Mutational analysis of a minibinder against PhnN

The starting design was a helical minibinder of 83 residues that could not be placed on its target with any confidence. The target was ribose 1,5-bisphosphate phosphokinase PhnN from Gammaproteobacteria. All structures and effects described here were predicted by computation and assessed at the binding interface, and none was measured.

Target sequence: MTEANRPTPGKLFYVVGASGAGKDSIIAGFREKLRQEHGCRVAHRYITRKPDPEGEDHVALTDEEFHQRRILGEFCMAWTANGHQYGISTEIDRWLAQGLNVIVNGSRAYLQDAIAQYGPQLVTVWIKVDPSVLRDRLTARGRESAVAIEQRITRAALLDDVIPASARVLTNDGPLSEAVSGLLAIVEGQEPAPAGAAAQ

Starting binder sequence: QDDDDDASDLRLFALLQRMRERALAAGNLLALFALLFLADDDSLDEEEYAREARQLNAQHGTNFTVEQIRDEKRRIRREIRSQ

Predicted starting complex, target first:
Amino acid sequence: MTEANRPTPGKLFYVVGASGAGKDSIIAGFREKLRQEHGCRVAHRYITRKPDPEGEDHVALTDEEFHQRRILGEFCMAWTANGHQYGISTEIDRWLAQGLNVIVNGSRAYLQDAIAQYGPQLVTVWIKVDPSVLRDRLTARGRESAVAIEQRITRAALLDDVIPASARVLTNDGPLSEAVSGLLAIVEGQEPAPAGAAAQ
Amino acid sequence: QDDDDDASDLRLFALLQRMRERALAAGNLLALFALLFLADDDSLDEEEYAREARQLNAQHGTNFTVEQIRDEKRRIRREIRSQ
Repeated sequence: MTEANRPTPGKLFYVVGASGAGKDSIIAGFREKLRQEHGCRVAHRYITRKPDPEGEDHVALTDEEFHQRRILGEFCMAWTANGHQYGISTEIDRWLAQGLNVIVNGSRAYLQDAIAQYGPQLVTVWIKVDPSVLRDRLTARGRESAVAIEQRITRAALLDDVIPASARVLTNDGPLSEAVSGLLAIVEGQEPAPAGAAAQ
Repeated sequence: QDDDDDASDLRLFALLQRMRERALAAGNLLALFALLFLADDDSLDEEEYAREARQLNAQHGTNFTVEQIRDEKRRIRREIRSQ
């Protein structure tokens, strides 16, 4: 293949958000829609946490399986959180080189390392939910005390106050399908409302 | 759960929200970082604390030291106790 025939490398969309903002649901909905429409891939997370049929569709590994893949160099990103190890396969580097866009279900704690590694190829997507909407959703679920709900809302608001100006903000204040369509627009190079351009 | 403890916790979160709003309006990133670390409580070890501070500084173009953030947390805790 000559240099003139190489595709432009794809972009890495690194998705973060506060607990309860709907990150996993948005990425799962995007994956469903993606299989039918786009030259984009959703990266698998490899996690040393047991599978949860109602949770994220990750690849579950034992600690030993994770270690073996790591020493064989099979992860391009890896971090530890909440007593579990997380990995992203080097396959995403091949997809990016082929011109495919890649969605990563990311960690805020690893974000700066990911930026250093991928540079301008990385686009931070920050999922944000209005505190009143988050309260209504958590209350309707009925599984948490009022104290726990207010704690989660306070943490989410504090995290939203420190969103980097370079991040693309994706709101999840309405139906899930709207947030999924918003992620698709970001991936296709269309801009949602800029960070800090909140409705008044 | 004890109703008095719940009411005390709810008052704390309301106060934190007011402090957050003031810091945001003033563009006071040191206070915002300190409030974020206060919400993480004492569960962070020294390495995690330094890593988080470094990440926030890089993202916002600031250069606050871990000690500056801890001092701001202490100031915030004193303000909370005065309420």

Each step mutated the best binder so far, called the template, and was compared with it.

Step 1. Threonine in place of Arg20 and aspartate in place of Leu24, both in binder helix 1, with tyrosine in place of Arg51 in helix 3, ranked lower. Neither design had a reliable placement, so contacts could not explain the difference. The template was retained.

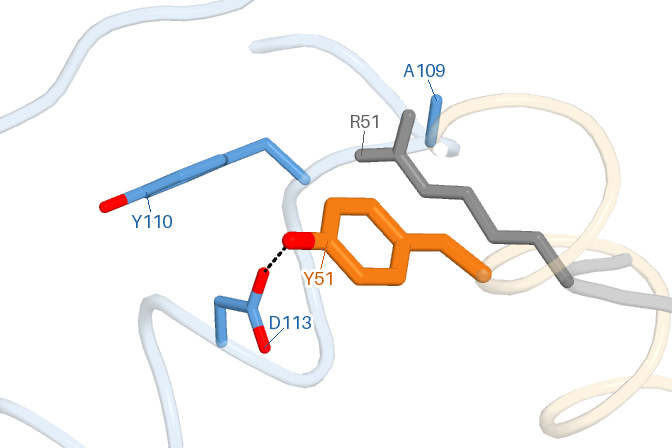
Tyrosine in place of binder Arg51 near target Ala109, Tyr110 and Asp113, with the old side chain in gray, the new one in orange and target residues in blue. In every panel, a dashed line is a polar contact in that particular model; the description keeps to bonds found in a majority of the models.

Step 2. Glutamate in place of the terminal Gln1, valine in place of Gln17 and tyrosine in place of Leu24 in helix 1, and alanine in place of Leu32 in helix 2 were together computed to be unfavorable. The binder's position remained uncertain, and the mutations were dropped.

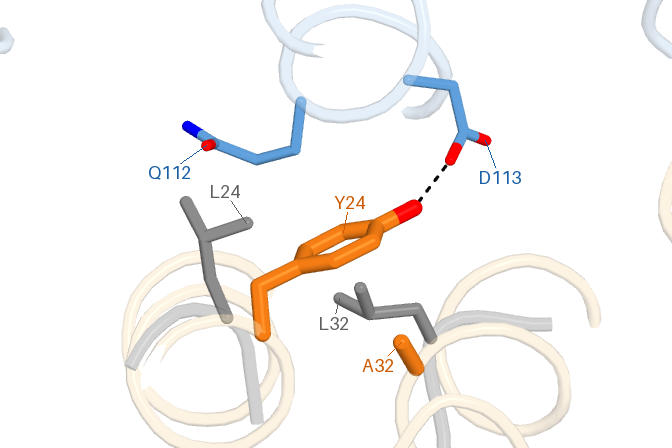
Tyrosine in place of Leu24 and alanine in place of Leu32 near target Gln112 and Asp113, with the old binder laid onto the new pose.

Step 3. With tyrosine in place of Phe13 in helix 1, and threonine in place of Gln55 and methionine in place of Gln59 in helix 3, the ranking was essentially unchanged. No dependable interface emerged, and the template stood.

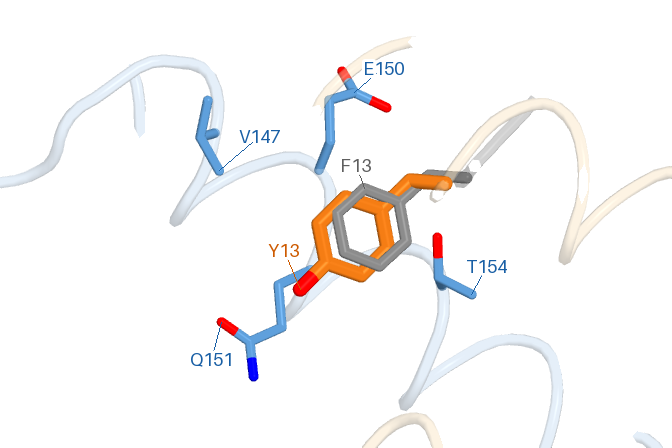
Tyrosine in place of Phe13 near target Val147, Glu150, Gln151 and Thr154.

Step 4. A variant with glutamine in place of Arg20 and lysine in place of Ala39, in helix 2, ranked lower and was discarded. It moved a positive charge between helices, but without a trustworthy pose the cause of the decline was unknown.

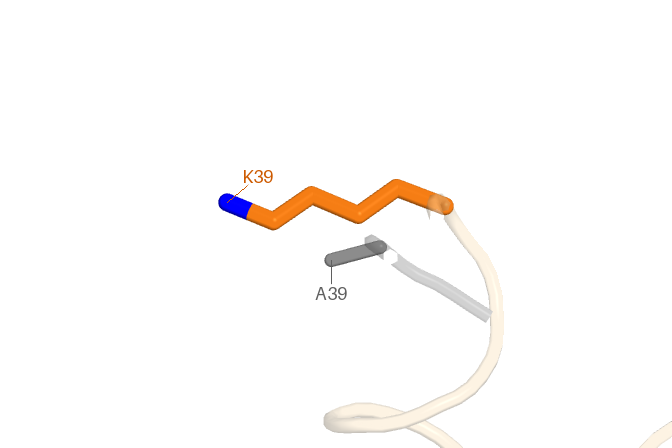
Lysine in place of Ala39, with the old binder laid onto the new pose and no target residue close enough to be drawn.

Step 5. Phenylalanine in place of Leu16 in helix 1 and aspartate in place of Glu52 in helix 3 were expected to reduce affinity. The larger hydrophobic group and shorter acid left the placement unresolved, and neither was kept.

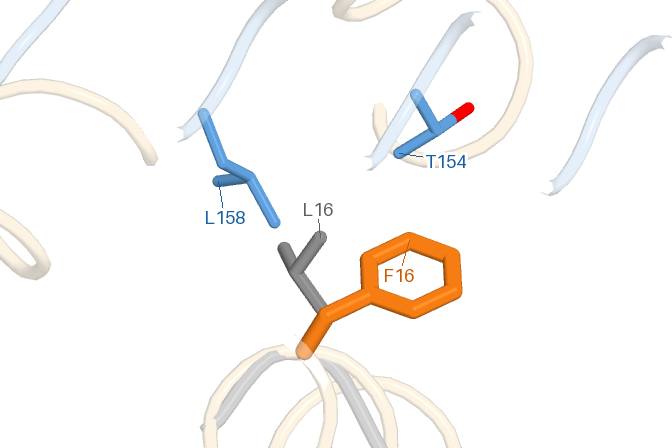
Phenylalanine in place of Leu16 near target Thr154 and Leu158, with the old binder laid onto the new pose.

Step 6. Valine in place of Phe13, combined with tyrosine in place of Leu24, was computed to be unfavorable. Shifting aromatic bulk along helix 1 produced no credible contacts to interpret, and the pair was set aside.

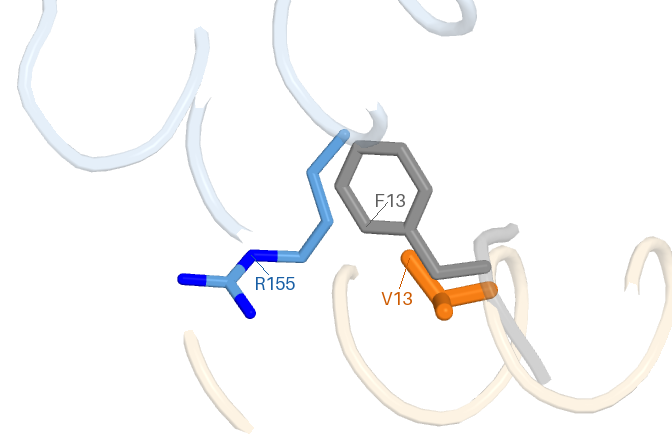
Valine in place of Phe13 near target Arg155, with the old binder laid onto the new pose.

Step 7. Tyrosine in place of Phe13, aspartate in place of Leu32 and glycine in place of Glu52 ranked lower. Aspartate and glycine tend to destabilize helices, which may have contributed, although the pose was too uncertain to tell. The starting design remained the template.

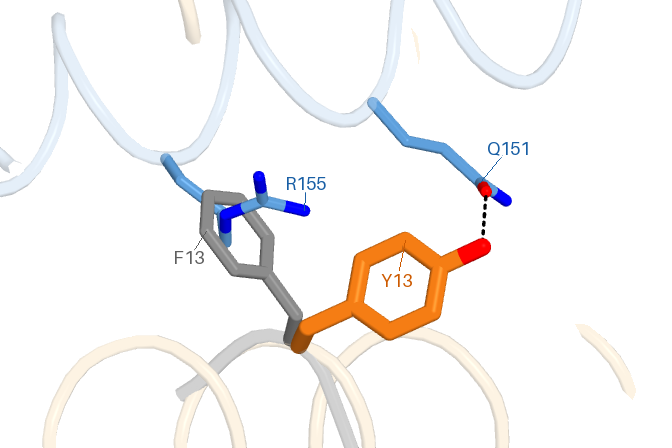
Tyrosine in place of Phe13 near target Gln151 and Arg155, with the old binder laid onto the new pose.

Step 8. With leucine in place of Gln59 in helix 3 and glutamate in place of Gln68 in helix 4, the design was predicted to bind far more tightly. It now adopted a defined pose, in which Leu59 rested against target Leu111 and Pro164 while Glu68 had no persistent partner. A nonpolar side chain suits that hydrophobic patch better than an amide, making leucine the likelier cause, though it was not tested alone. Methionine here had brought no gain among the mutations of step 3. Both mutations entered the template.

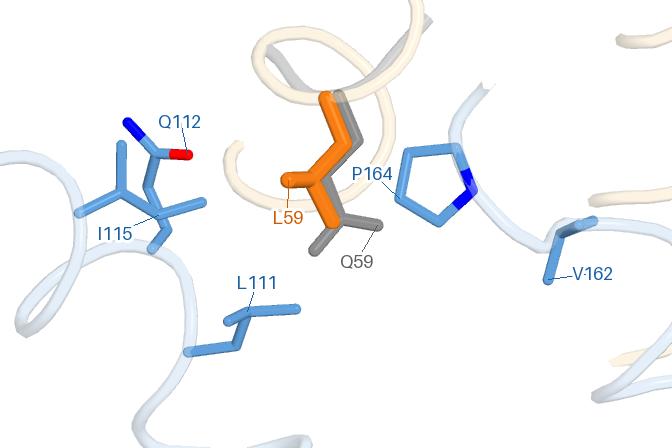
Leucine in place of Gln59 near target Leu111, Gln112, Ile115, Val162 and Pro164.

Step 9. Glutamate in place of Asp40, in the loop after helix 2, and glycine in place of Ala58 in helix 3 were expected to enhance affinity. Asp40 had formed a salt bridge with target Arg155, and the longer glutamate lay against that residue while bridging to both it and Arg108. Gly58 only grazed target Gln112, which alanine had contacted more fully. Nearby, binder Gln55 gained contact with Ala109 and a hydrogen bond to Asp113, and the Leu59 backbone bonded to Gln112. Either the longer acid or a resettling of helix 3 could have helped, and both mutations were carried forward.

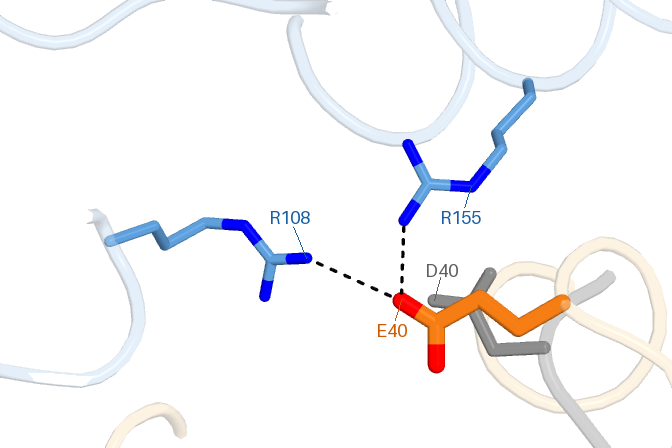
Glutamate in place of Asp40 near target Arg108 and Arg155.

Step 10. Alanine in place of Asp6 in helix 1 and isoleucine in place of Gln55 were computed to be strongly unfavorable. Gln55 had hydrogen-bonded to target Asp113 and the backbone of Leu111 and Gln112, whereas isoleucine merely leaned on Arg108 and Ala109. Binder Leu59 also lost its hold on Gln112, and Ala6 drew back from target Val147. A wholly nonpolar side chain may have been ill-suited to the polar groups around position 55, but the mutations were not separated. Both were dropped.

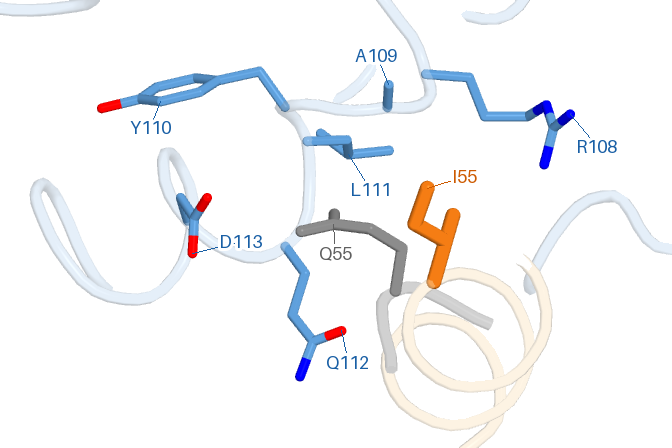
Isoleucine in place of Gln55 beside the target segment from Arg108 to Asp113.

Step 11. Tyrosine in place of Phe13, as the sole mutation, ranked higher and was adopted. Both rings lay against target Glu150, Gln151 and Thr154, so the contacts did not explain the gain, although a hydroxyl plausibly suited these polar surroundings. The same mutation had shown no benefit in steps 3 and 7, where it accompanied others in a binder with no settled pose.

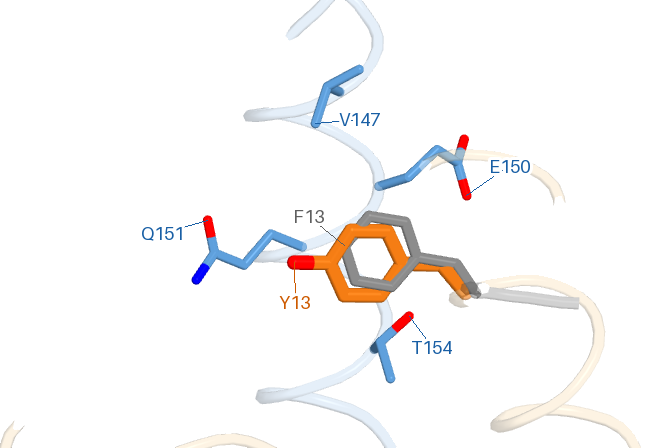
Tyrosine in place of Phe13 beside target Val147, Glu150, Gln151 and Thr154.

Step 12. The combination of isoleucine in place of Leu16, valine in place of Leu24, alanine in place of the loop residue Asp41 and lysine in place of His60 in helix 3 was predicted to bind more tightly. Ile16 met target Thr154 more fully than leucine had, Val24 stayed against Asp161, and Ala41 began to brush Gln151. Like histidine, Lys60 contacted target Val162, but its hydrogen bond went to the backbone of Ile163 instead of Val162. Binder Leu36 gained contact with Val162, the Ala39 backbone bonded to Gln151, and Gln55 bonded to the Ala109 backbone. These gains apparently outweighed the loss of Leu56's contact with Val162 and Leu59's with Leu111 and Gln112. All four mutations were kept, with none individually credited.

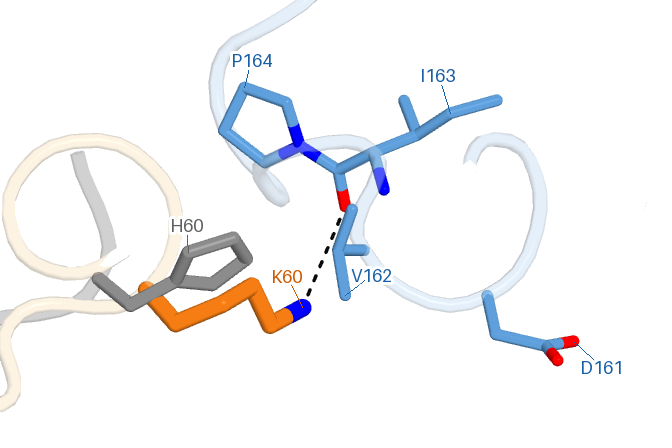
Lysine in place of His60 near target Asp161, Val162, Ile163 and Pro164.

Step 13. Leucine in place of Lys60 ranked far lower. Lysine had lain along target Val162 and bonded to the Ile163 backbone, but with leucine the whole binder could no longer be placed reliably. Histidine and lysine can both donate a side-chain hydrogen bond and leucine cannot, which suggested that this position needed a polar tip. Lys60 stayed.

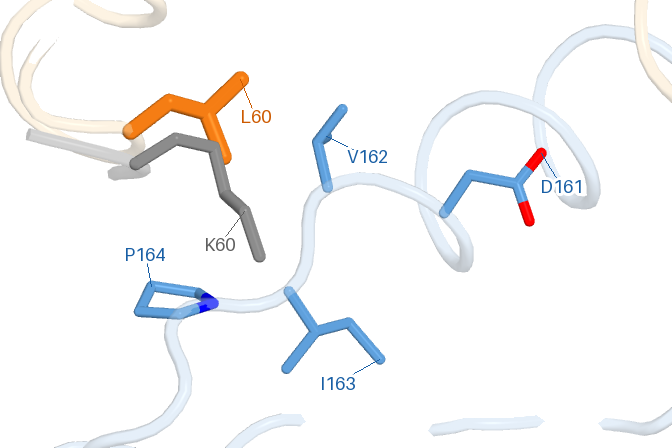
Leucine in place of Lys60 near target Asp161, Val162, Ile163 and Pro164.

Step 14. Proline in place of Asp6, isoleucine in place of Leu36 in helix 2 and phenylalanine in place of Arg54 in helix 3 were computed to be favorable. Ile36 preserved leucine's hydrophobic contacts with target Leu158, Leu159 and Val162 and added a hydrogen bond from its backbone to Arg155. Phe54 settled against target Gln112, which arginine had only skimmed, while Pro6 loosened the contact with Val147. The closer fit at 36 and 54 may have accounted for the gain, and all three mutations joined the template.

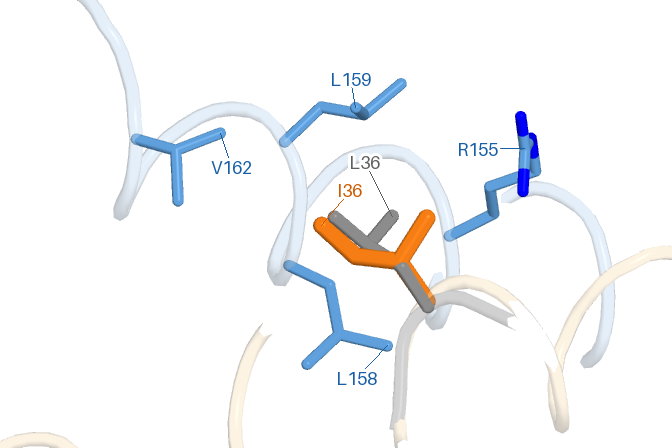
Isoleucine in place of Leu36 near target Arg155, Leu158, Leu159 and Val162.

Step 15. Isoleucine in place of Val24, aspartate in place of Glu40, threonine in place of Arg51 and methionine in place of Glu52 were expected to reduce affinity sharply. Ile24 still touched target Asp161, and Asp40 still paired with Arg155. However, Arg51's salt bridge to target Asp113 and hydrogen bond to the Ala109 backbone disappeared, as did Glu52's salt bridges to Arg108 and Arg155. Binder Ile36 also lost Leu159, and Ala39 lost its bond to Gln151. Removing the complementary charges at 51 and 52 was the most plausible cause, and the set was discarded.

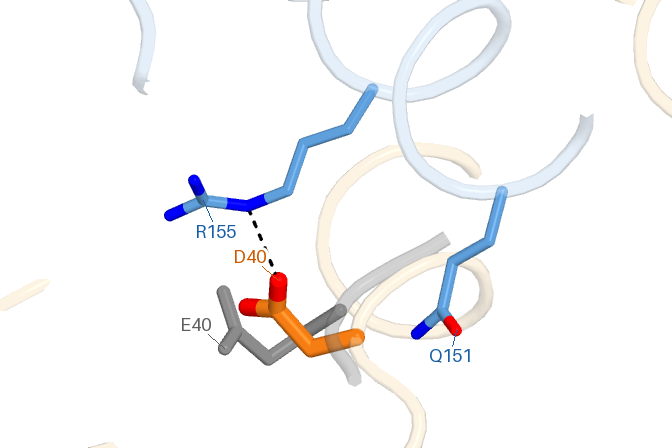
Aspartate in place of Glu40 near target Gln151 and Arg155.

Step 16. With phenylalanine in place of Leu32, the design was predicted to bind much more weakly. Leucine had touched target Asp161, and the ring reached Leu158 and Val162 as well. Yet binder Arg20, Phe33 and Leu35 lost their packing against Asp161, Val162 and Leu158, respectively. The bulkier residue seemed to crowd out its neighbors, and Leu32 was retained.

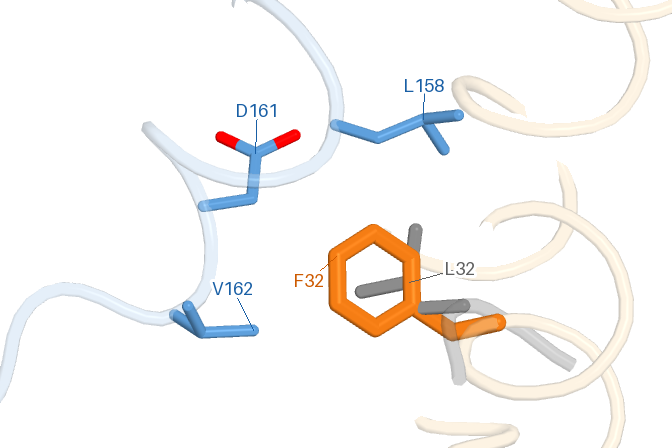
Phenylalanine in place of Leu32 near target Leu158, Asp161 and Val162.

Step 17. Lysine in place of Asp9 in helix 1 and threonine in place of Gln55 left the ranking about the same. Position 9 touched target Val147 with either charge. Thr55 contacted only Arg108, giving up glutamine's hydrogen bonds to the backbone of Ala109, Leu111 and Gln112, while binder Arg51 gained packing against Ala109. Those bonds therefore seemed dispensable in this setting, and their loss alone may not have explained step 10. The template was unchanged.

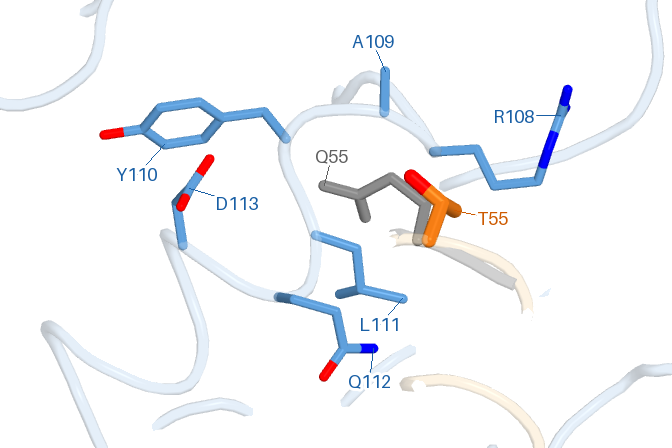
Threonine in place of Gln55 beside the target segment from Arg108 to Asp113.

The best design was that of step 14, which combined the mutations of steps 8, 9, 11, 12 and 14. It ranked far higher than the start and had a confidently predicted interface.

Final binder sequence: QDDDDPASDLRLYALIQRMRERAVAAGNLLALFALIFLAEADSLDEEEYAREAFQLNGLKGTNFTVEEIRDEKRRIRREIRSQ

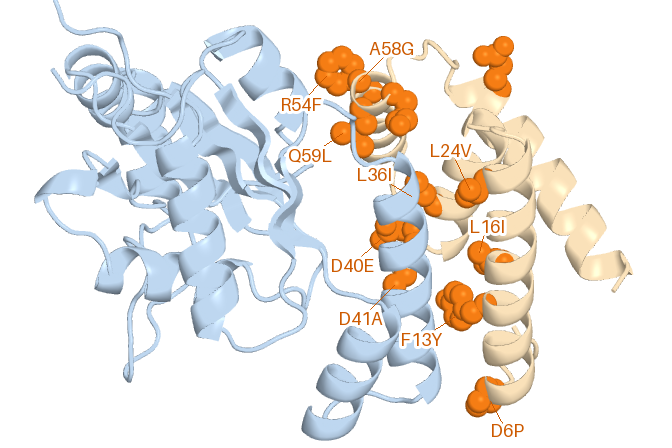
The final complex, with the target in pale blue, the binder in pale orange and side chains that differ from the start as orange spheres.

Against this target, the predictions favored a hydrophobic center bordered by matched charges. Binder Phe33, Leu35 and Ile36 covered the patch formed by target Leu158, Leu159 and Val162, while Leu59 met Trp126, Val162 and Pro164. Along the same target helix, the favored design placed tyrosine at 13 and isoleucine at 16 against Thr154, and a moderately sized leucine at 32 beside Asp161. Acids at binder positions 40 and 52 paired with target Arg155, the latter also with Arg108, and arginines at 20 and 51 paired with Asp161 and Asp113. Position 60 favored a polar-tipped residue such as lysine, although its hydrogen bond was not evident in the final model, and position 55 accepted glutamine or, alongside Lys9, threonine. The predictions argued most directly against leucine at 60 and phenylalanine at 32 and, on the evidence of combined mutations, against isoleucine at 55 or removal of the charges at 51 and 52.